# Reading a minibinder's interface with XerC

Let's begin with a methionine. It sits in a loop of our target, the bacterial tyrosine recombinase XerC, and offers a flexible, greasy side chain beside a helical surface. Facing it is a 68-residue helical minibinder.

Here is the target: MAEAAQIQSVLSESIDRYLDFLEFEGHFSPLTVRNYTLYLKRILGFISKKVQKPKISDISASVIEDYKKDLAKMGLSTKTLGFHLIALRSFLKWERRKGVKTLNAEEVLVPKTASSKMDFLSGEDVEKLMNAPDLKTVQGKRDKAIMELLYSTGLRVSELANLDRDNIDFIKKEIIIVSTGKKQRFIFLSLRALGWIENYLKSRKDGGKPLFIHHKGSTNGNTRLTVRSIQRAILKYKKKAAIKSEVTPKTLRSSFAVDLLMAGADTRSVQKMLGHKNISTTQIYTHVTNKQPRNINETFHGKGGKD

And here is the starting binder: SFEDIDEAILKVLGGDNENGVEIAQLVLEFYSKESLEKMEALIRDNDEYPISEDRKERVLKFIKERRS

Folding the sequences together gives this model.
Amino acid sequence: MAEAAQIQSVLSESIDRYLDFLEFEGHFSPLTVRNYTLYLKRILGFISKKVQKPKISDISASVIEDYKKDLAKMGLSTKTLGFHLIALRSFLKWERRKGVKTLNAEEVLVPKTASSKMDFLSGEDVEKLMNAPDLKTVQGKRDKAIMELLYSTGLRVSELANLDRDNIDFIKKEIIIVSTGKKQRFIFLSLRALGWIENYLKSRKDGGKPLFIHHKGSTNGNTRLTVRSIQRAILKYKKKAAIKSEVTPKTLRSSFAVDLLMAGADTRSVQKMLGHKNISTTQIYTHVTNKQPRNINETFHGKGGKD
Amino acid sequence: SFEDIDEAILKVLGGDNENGVEIAQLVLEFYSKESLEKMEALIRDNDEYPISEDRKERVLKFIKERRS
């Protein structure tokens, strides 16, 4: 009613100071600061309708439960409601670090969301996919090697398509990637991935430079596979394996990352696998795929993956 | 579950794994902007898996760069 004439409150001033901190002293992005402004001003408005000149202590467990109900009535998704509560938790913790007595942030329960969107494959679906190619054909051997490589190294599909035979060092068991701008990366290969690459190359009858070539049609010679051709092959094997989930080069990479994360959360196992200090992102790819014992790579390839 | 992935990231960042930041960054590459916003707050405010200030700076910088 008298919204424009509303007197500043202790809570309002505290929220404004927190938002200033996020903008100028925190490492929060401008988008995050804008979103937190919306979220925190919304709860300020909710409390201000019930309490004149609200204080930080007016943020009680019961007020938060009423607020959750109010947000649900507005038709906000569980995910968006969660973001409002995360911002509130962050504000309360900031106030407590300054010595202000507040509701404990652990009492602000953020609803679990079933709609977090990170696509990755189950271990079972990875197994089905990897076993879909017909290994009696040169095309099947090629496609097996491609998928084993994408999964076990986390290579981008464009990087894989541009590989040449001499980018594979069979002695050091690594791939040399040269990206634009002179940055050179080394990616270690598991014995499994090397084996499938060798199996494919033994079936090649040409001396062509590209590691992965077209075989169908026997037309203008053996030309480099395109990214699109690789994506179409993966879609074919998704269908052959009757996998309902999305299957793309990206989901293979994300599945590898998730498997590595889950293994990394087991401190005993990971300390043995990753070894020593200060490894760059490029080195962690190479360290995990090549210098690890074979059992480590099989563990990372999904639950129950074995030679 | 996806909730397990967020918790696993915090656990790795707060643990003894010397490659913890790099492992977390590999997974965060696939996060949506909305999921990165949630993760940013969790990294700053989680009490269960205390994260060193050095690791916080490195991972939050990565998130900021991906969101900008």

All the interfaces come from models, and their effects on binding are computed rather than measured. Our methionine is target M118. Each round is compared with the best design so far, which we call the reference.

## Round 1: V27W

We start in binder helix 2 with V27W, which is predicted to bind far worse. The valine rests against target M118, A257 and L261, whereas the tryptophan variant cannot be placed reliably. Presumably this space suits a small branched side chain and cannot take an indole.

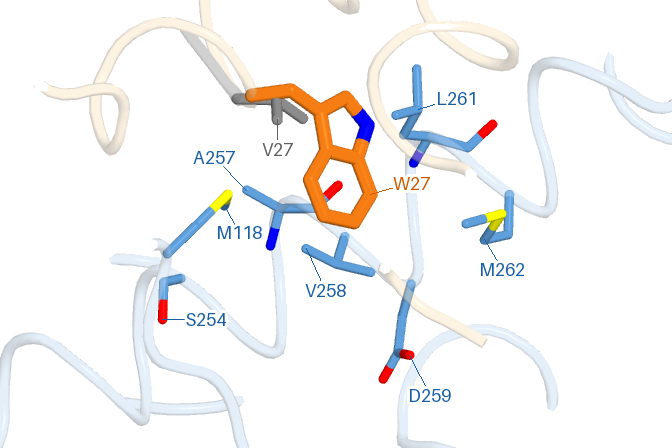
V27W laid onto the earlier pose, with the old side chain gray, the new one orange, and target residues including M118, A257 and L261 blue. Dashes in these pictures mark polar contacts in a single prediction; the discussion ignores those that don't recur across predictions.

## Round 2: I5W

With I5W, in helix 1, computed binding drops sharply. The isoleucine lies against target F120, and with tryptophan the binding mode becomes uncertain. Putting a ring next to a ring sounds attractive, but the added bulk probably does not fit.

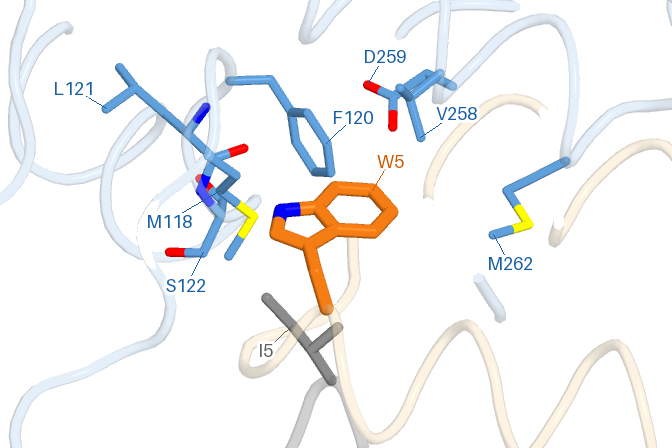
I5W with target M118, F120, V258 and M262.

## Round 3: F30M/E34R

Next is F30M/E34R, in helices 2 and 3, predicted to destabilize the complex greatly. Binder F30 nestles among target M118, K250, R253, S254 and A257, while binder E34 meets target K79 and F83. The variant yields no trustworthy arrangement. Losing the flat ring could hurt, as could bringing arginine near a lysine, and we cannot separate the two.

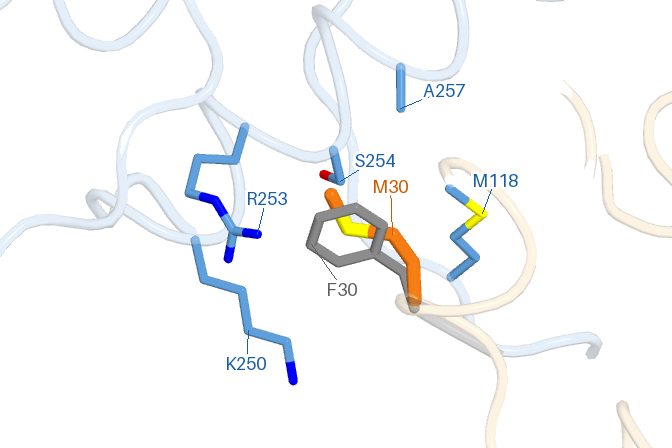
F30M laid onto the earlier pose, with target M118, K250, R253, S254 and A257.

## Round 4: S32E

S32E, in the loop after helix 2, is predicted to bind better. Neither serine nor glutamate holds a steady contact here, although elsewhere binder F2 picks up target M262. Added negative charge may suit this lysine-rich part of the target, but the local contacts do not explain the gain. This variant becomes the reference.

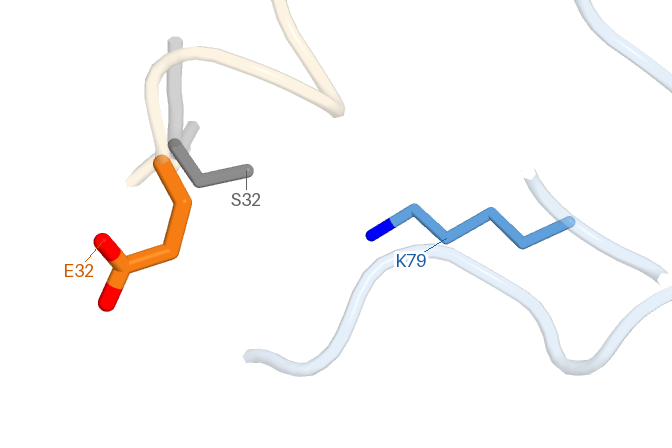
S32E with target K79.

## Round 5: E3Q/L60F

For E3Q/L60F, in helices 1 and 4, the predicted effect is strongly negative. Binder E3 only grazes target K112, and binder L60 has no lasting target contact, yet the variant finds no convincing placement. The contacts leave this unexplained, though a disturbance of the binder's own fold is possible.

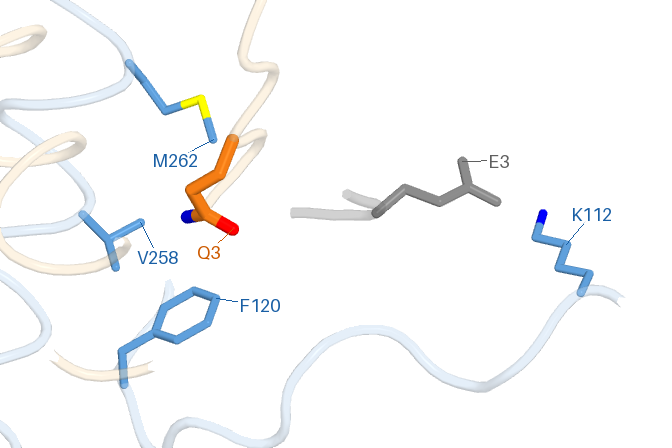
E3Q laid onto the earlier pose, with target K112, F120, V258 and M262.

## Round 6: E18H/F30V

Computed binding falls steeply with E18H/F30V. Binder E18, in the loop after helix 1, just brushes target H276 and K277, whereas binder F30 lies against target M118, K250, R253 and S254. The new complex is too uncertain to read. Both replacements of F30 remove its ring, which suggests that the ring matters, but each comes with a second substitution.

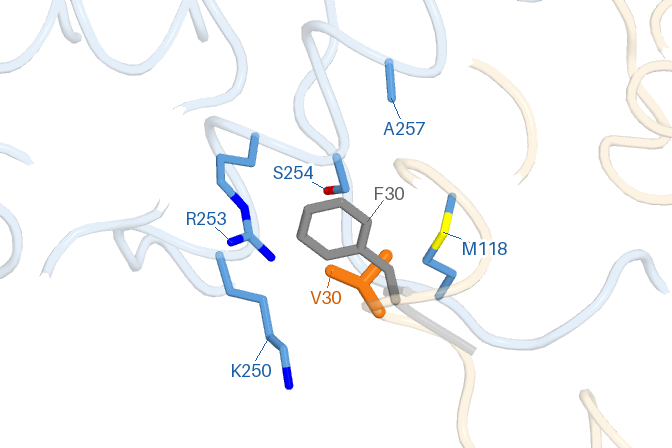
F30V with target M118, K250, R253, S254 and A257.

## Round 7: E18L/E40D

E18L/E40D is predicted to bind much worse. Binder E18 is peripheral, but E40, in helix 3, touches target F28 and hydrogen-bonds to target T32 and the S29 backbone. Aspartate keeps the charge with a shorter reach, so it may miss those partners. With no dependable pose, we cannot rule out the leucine either.

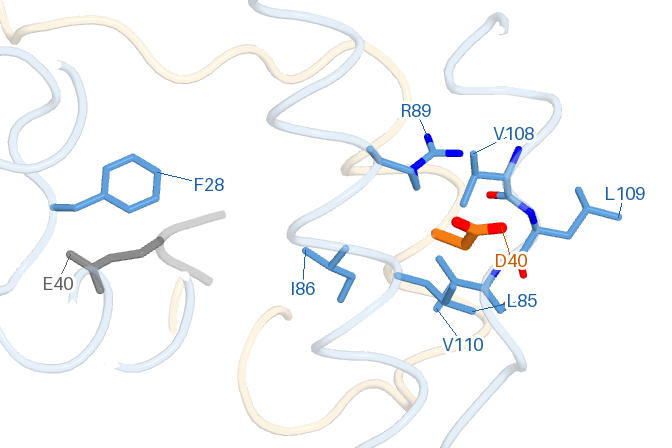
E40D laid onto the earlier pose, with target F28, I86 and R89.

## Round 8: V27F/R67H

Now take V27F/R67H, whose predicted effect is large and negative. Binder V27 sits against target M118, A257 and L261, and binder R67, in helix 4, hydrogen-bonds to target S29 and T32. The variant's position is unresolved. Crowding at position 27 would agree with the tryptophan result, though losing the arginine may contribute.

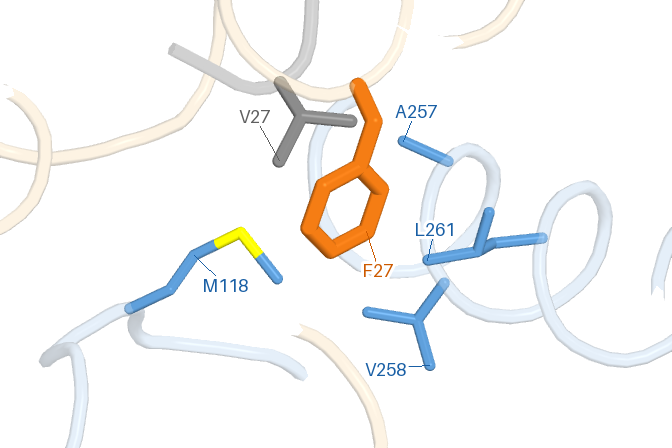
V27F with target M118, A257, V258 and L261.

## Round 9: L26F/R66L

L26F/R66L, in helices 2 and 4, is predicted to stabilize the complex. Leucine at binder position 26 reaches target F256 and A257; phenylalanine keeps both and adds R253 and L260. Binder position 66 makes no steady contact before or after.

Elsewhere, binder E37 and A41 gain target F83, and binder K38 hydrogen-bonds to the target A114 backbone, while binder R44 loses its bond to the target G26 backbone. A ring covering more nonpolar surface is a plausible explanation, but neither substitution is tested alone. We carry both forward.

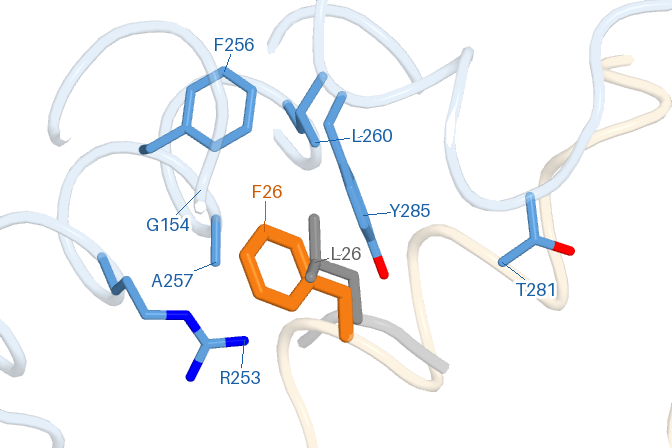
L26F with target R253, F256, A257 and L260.

## Round 10: E22N/Y31S

With E22N/Y31S, computed binding goes down a long way. Binder position 22, in helix 2, has no steady partner in either form. The binder's loop residue Y31 leans on target S116 and M118, while serine scarcely reaches M118. The salt bridge from binder E34 to target K79 also disappears. Lost aromatic cover over our methionine seems the likelier cause, though the pair leaves that unproven.

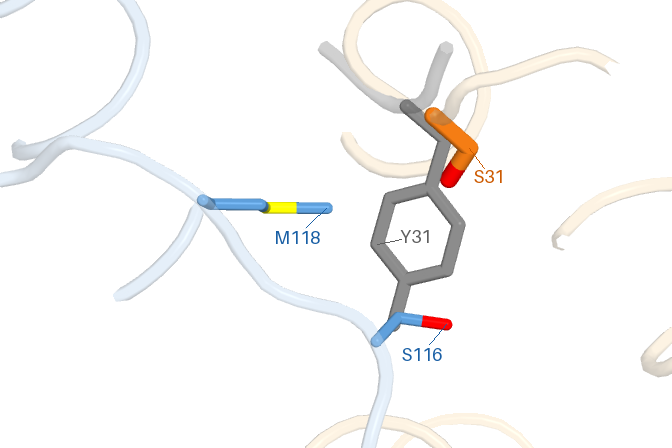
Y31S with target S116 and M118.

## Round 11: S35T/E40Y

The helix 3 pair S35T/E40Y is predicted to destabilize the complex severely. Binder position 35 only skims the target either way. Binder E40 hydrogen-bonds to target T32, which tyrosine hardly touches. Binder D6 and K38 also lose hydrogen bonds to target S116 and the A114 backbone, respectively. New packing on target F83 and I86 apparently cannot make up for these polar losses.

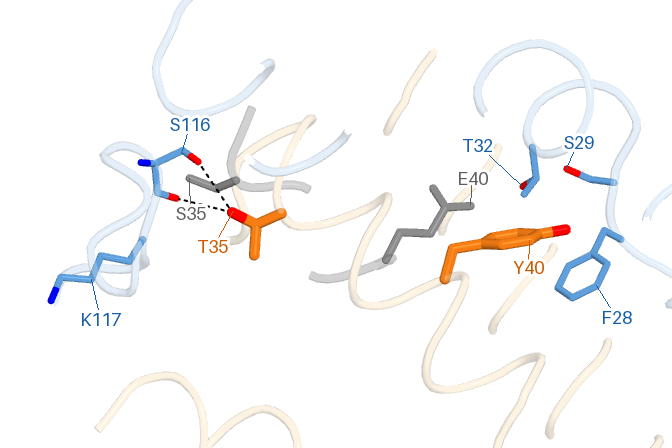
S35T/E40Y with target F28, S29, T32, S116 and K117.

## Round 12: E18V/I23F

E18V/I23F is predicted to bind far worse. Binder E18 has no stable contact in this reference, while I23, in helix 2, rests on target L260 and L261. No reliable complex emerges for the variant. Phenylalanine may be too bulky here, but every variant that replaces E18 fares badly, so that glutamate could matter indirectly.

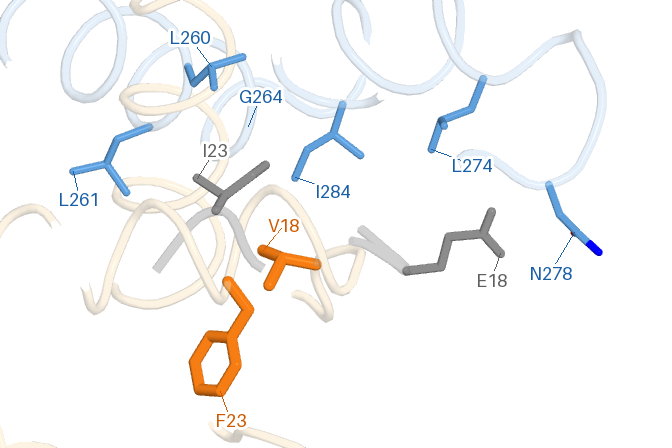
E18V/I23F laid onto the earlier pose, with target L260, L261, L274 and I284.

## Round 13: D4K/K38Y

For D4K/K38Y, in helices 1 and 3, computed binding goes up. Binder K38 touches target F83 and hydrogen-bonds to T113 and the A114 backbone. Tyrosine instead spreads across target K79, G82, F83, I86 and A114, and bonds to the P111 backbone. At binder position 4, a hydrogen bond to target S115 gives way to a glancing contact with M262.

The pose shifts as well: binder D6 trades target S116 for the backbone of T113 and A114, and binder E34 loses its salt bridge to target K79. Tyrosine plausibly suits this junction of helix and loop by offering both a ring and a hydroxyl, but the credit belongs to the pair. Both enter the reference.

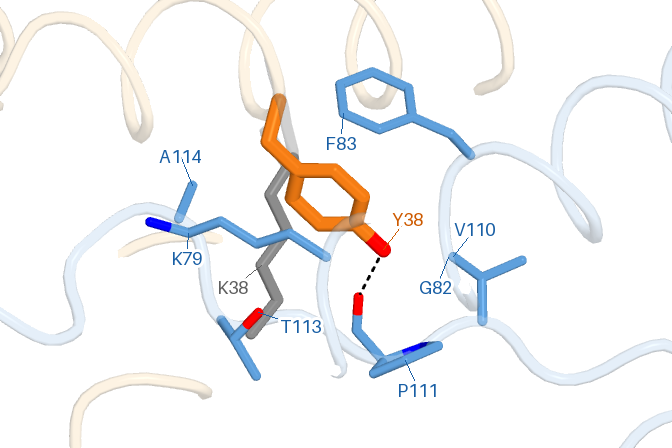
K38Y with target K79, G82, F83, P111 and A114.

## Round 14: F2Y

F2Y, in helix 1, leaves predicted binding essentially unchanged. Either ring lies against target S115, S116 and F120, and the binder's backbone hydrogen bond to S115 persists. The hydroxyl appears to add nothing, and the reference keeps phenylalanine.

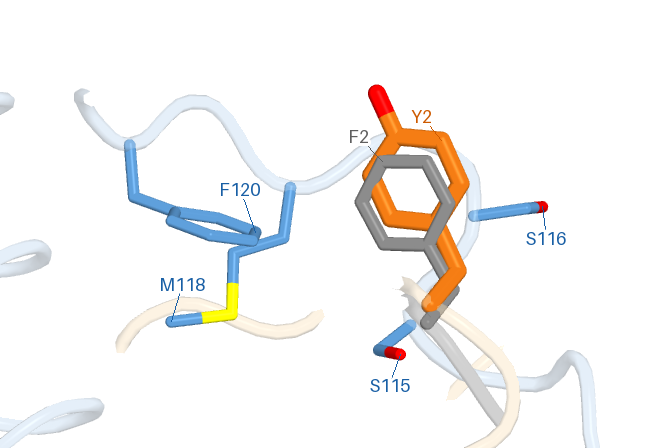
F2Y with target S115, S116, M118 and F120.

## D4K/L26F/S32E/K38Y/R66L together

Our best design is the one from round 13. It carries D4K/L26F/S32E/K38Y/R66L, has a confidently modelled interface, and is predicted to bind far better than the start.

Here is its sequence: SFEKIDEAILKVLGGDNENGVEIAQFVLEFYEKESLEYMEALIRDNDEYPISEDRKERVLKFIKELRS

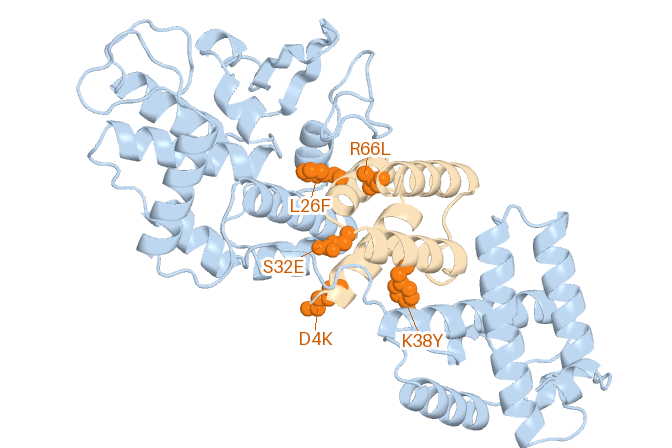
The whole final complex, with the target pale blue, the binder pale orange, and side chains that differ from the start as orange spheres.

So what does XerC want? The predictions favor a fitted hydrophobic core. Binder I5, I23 and V27 supply compact aliphatic side chains against target M118, F120, A257, L260 and L261. Around them, the favored design uses aromatics: binder F26 on target F256 and L260, binder F30 and Y31 on target M118, and binder Y38 on target F83 and I86. Binder position 2 accepts phenylalanine or tyrosine.

Acidic side chains complete the modelled interface. Binder D6 hydrogen-bonds to the target loop from T113 to S115, binder E29 pairs with target R156 and R253, and binder D45 and D47 pair with target R89 and K93.

The predictions argue most directly against tryptophan at binder positions 5 and 27. With less certainty, because the substitutions come in pairs, they disfavor phenylalanine at 23 or 27, removing the rings at 30 and 31, and replacing binder E18 or E40. Overall, they favor adding a ring where there seems to be surface left to cover, and keeping side chains compact where the fit already looks close.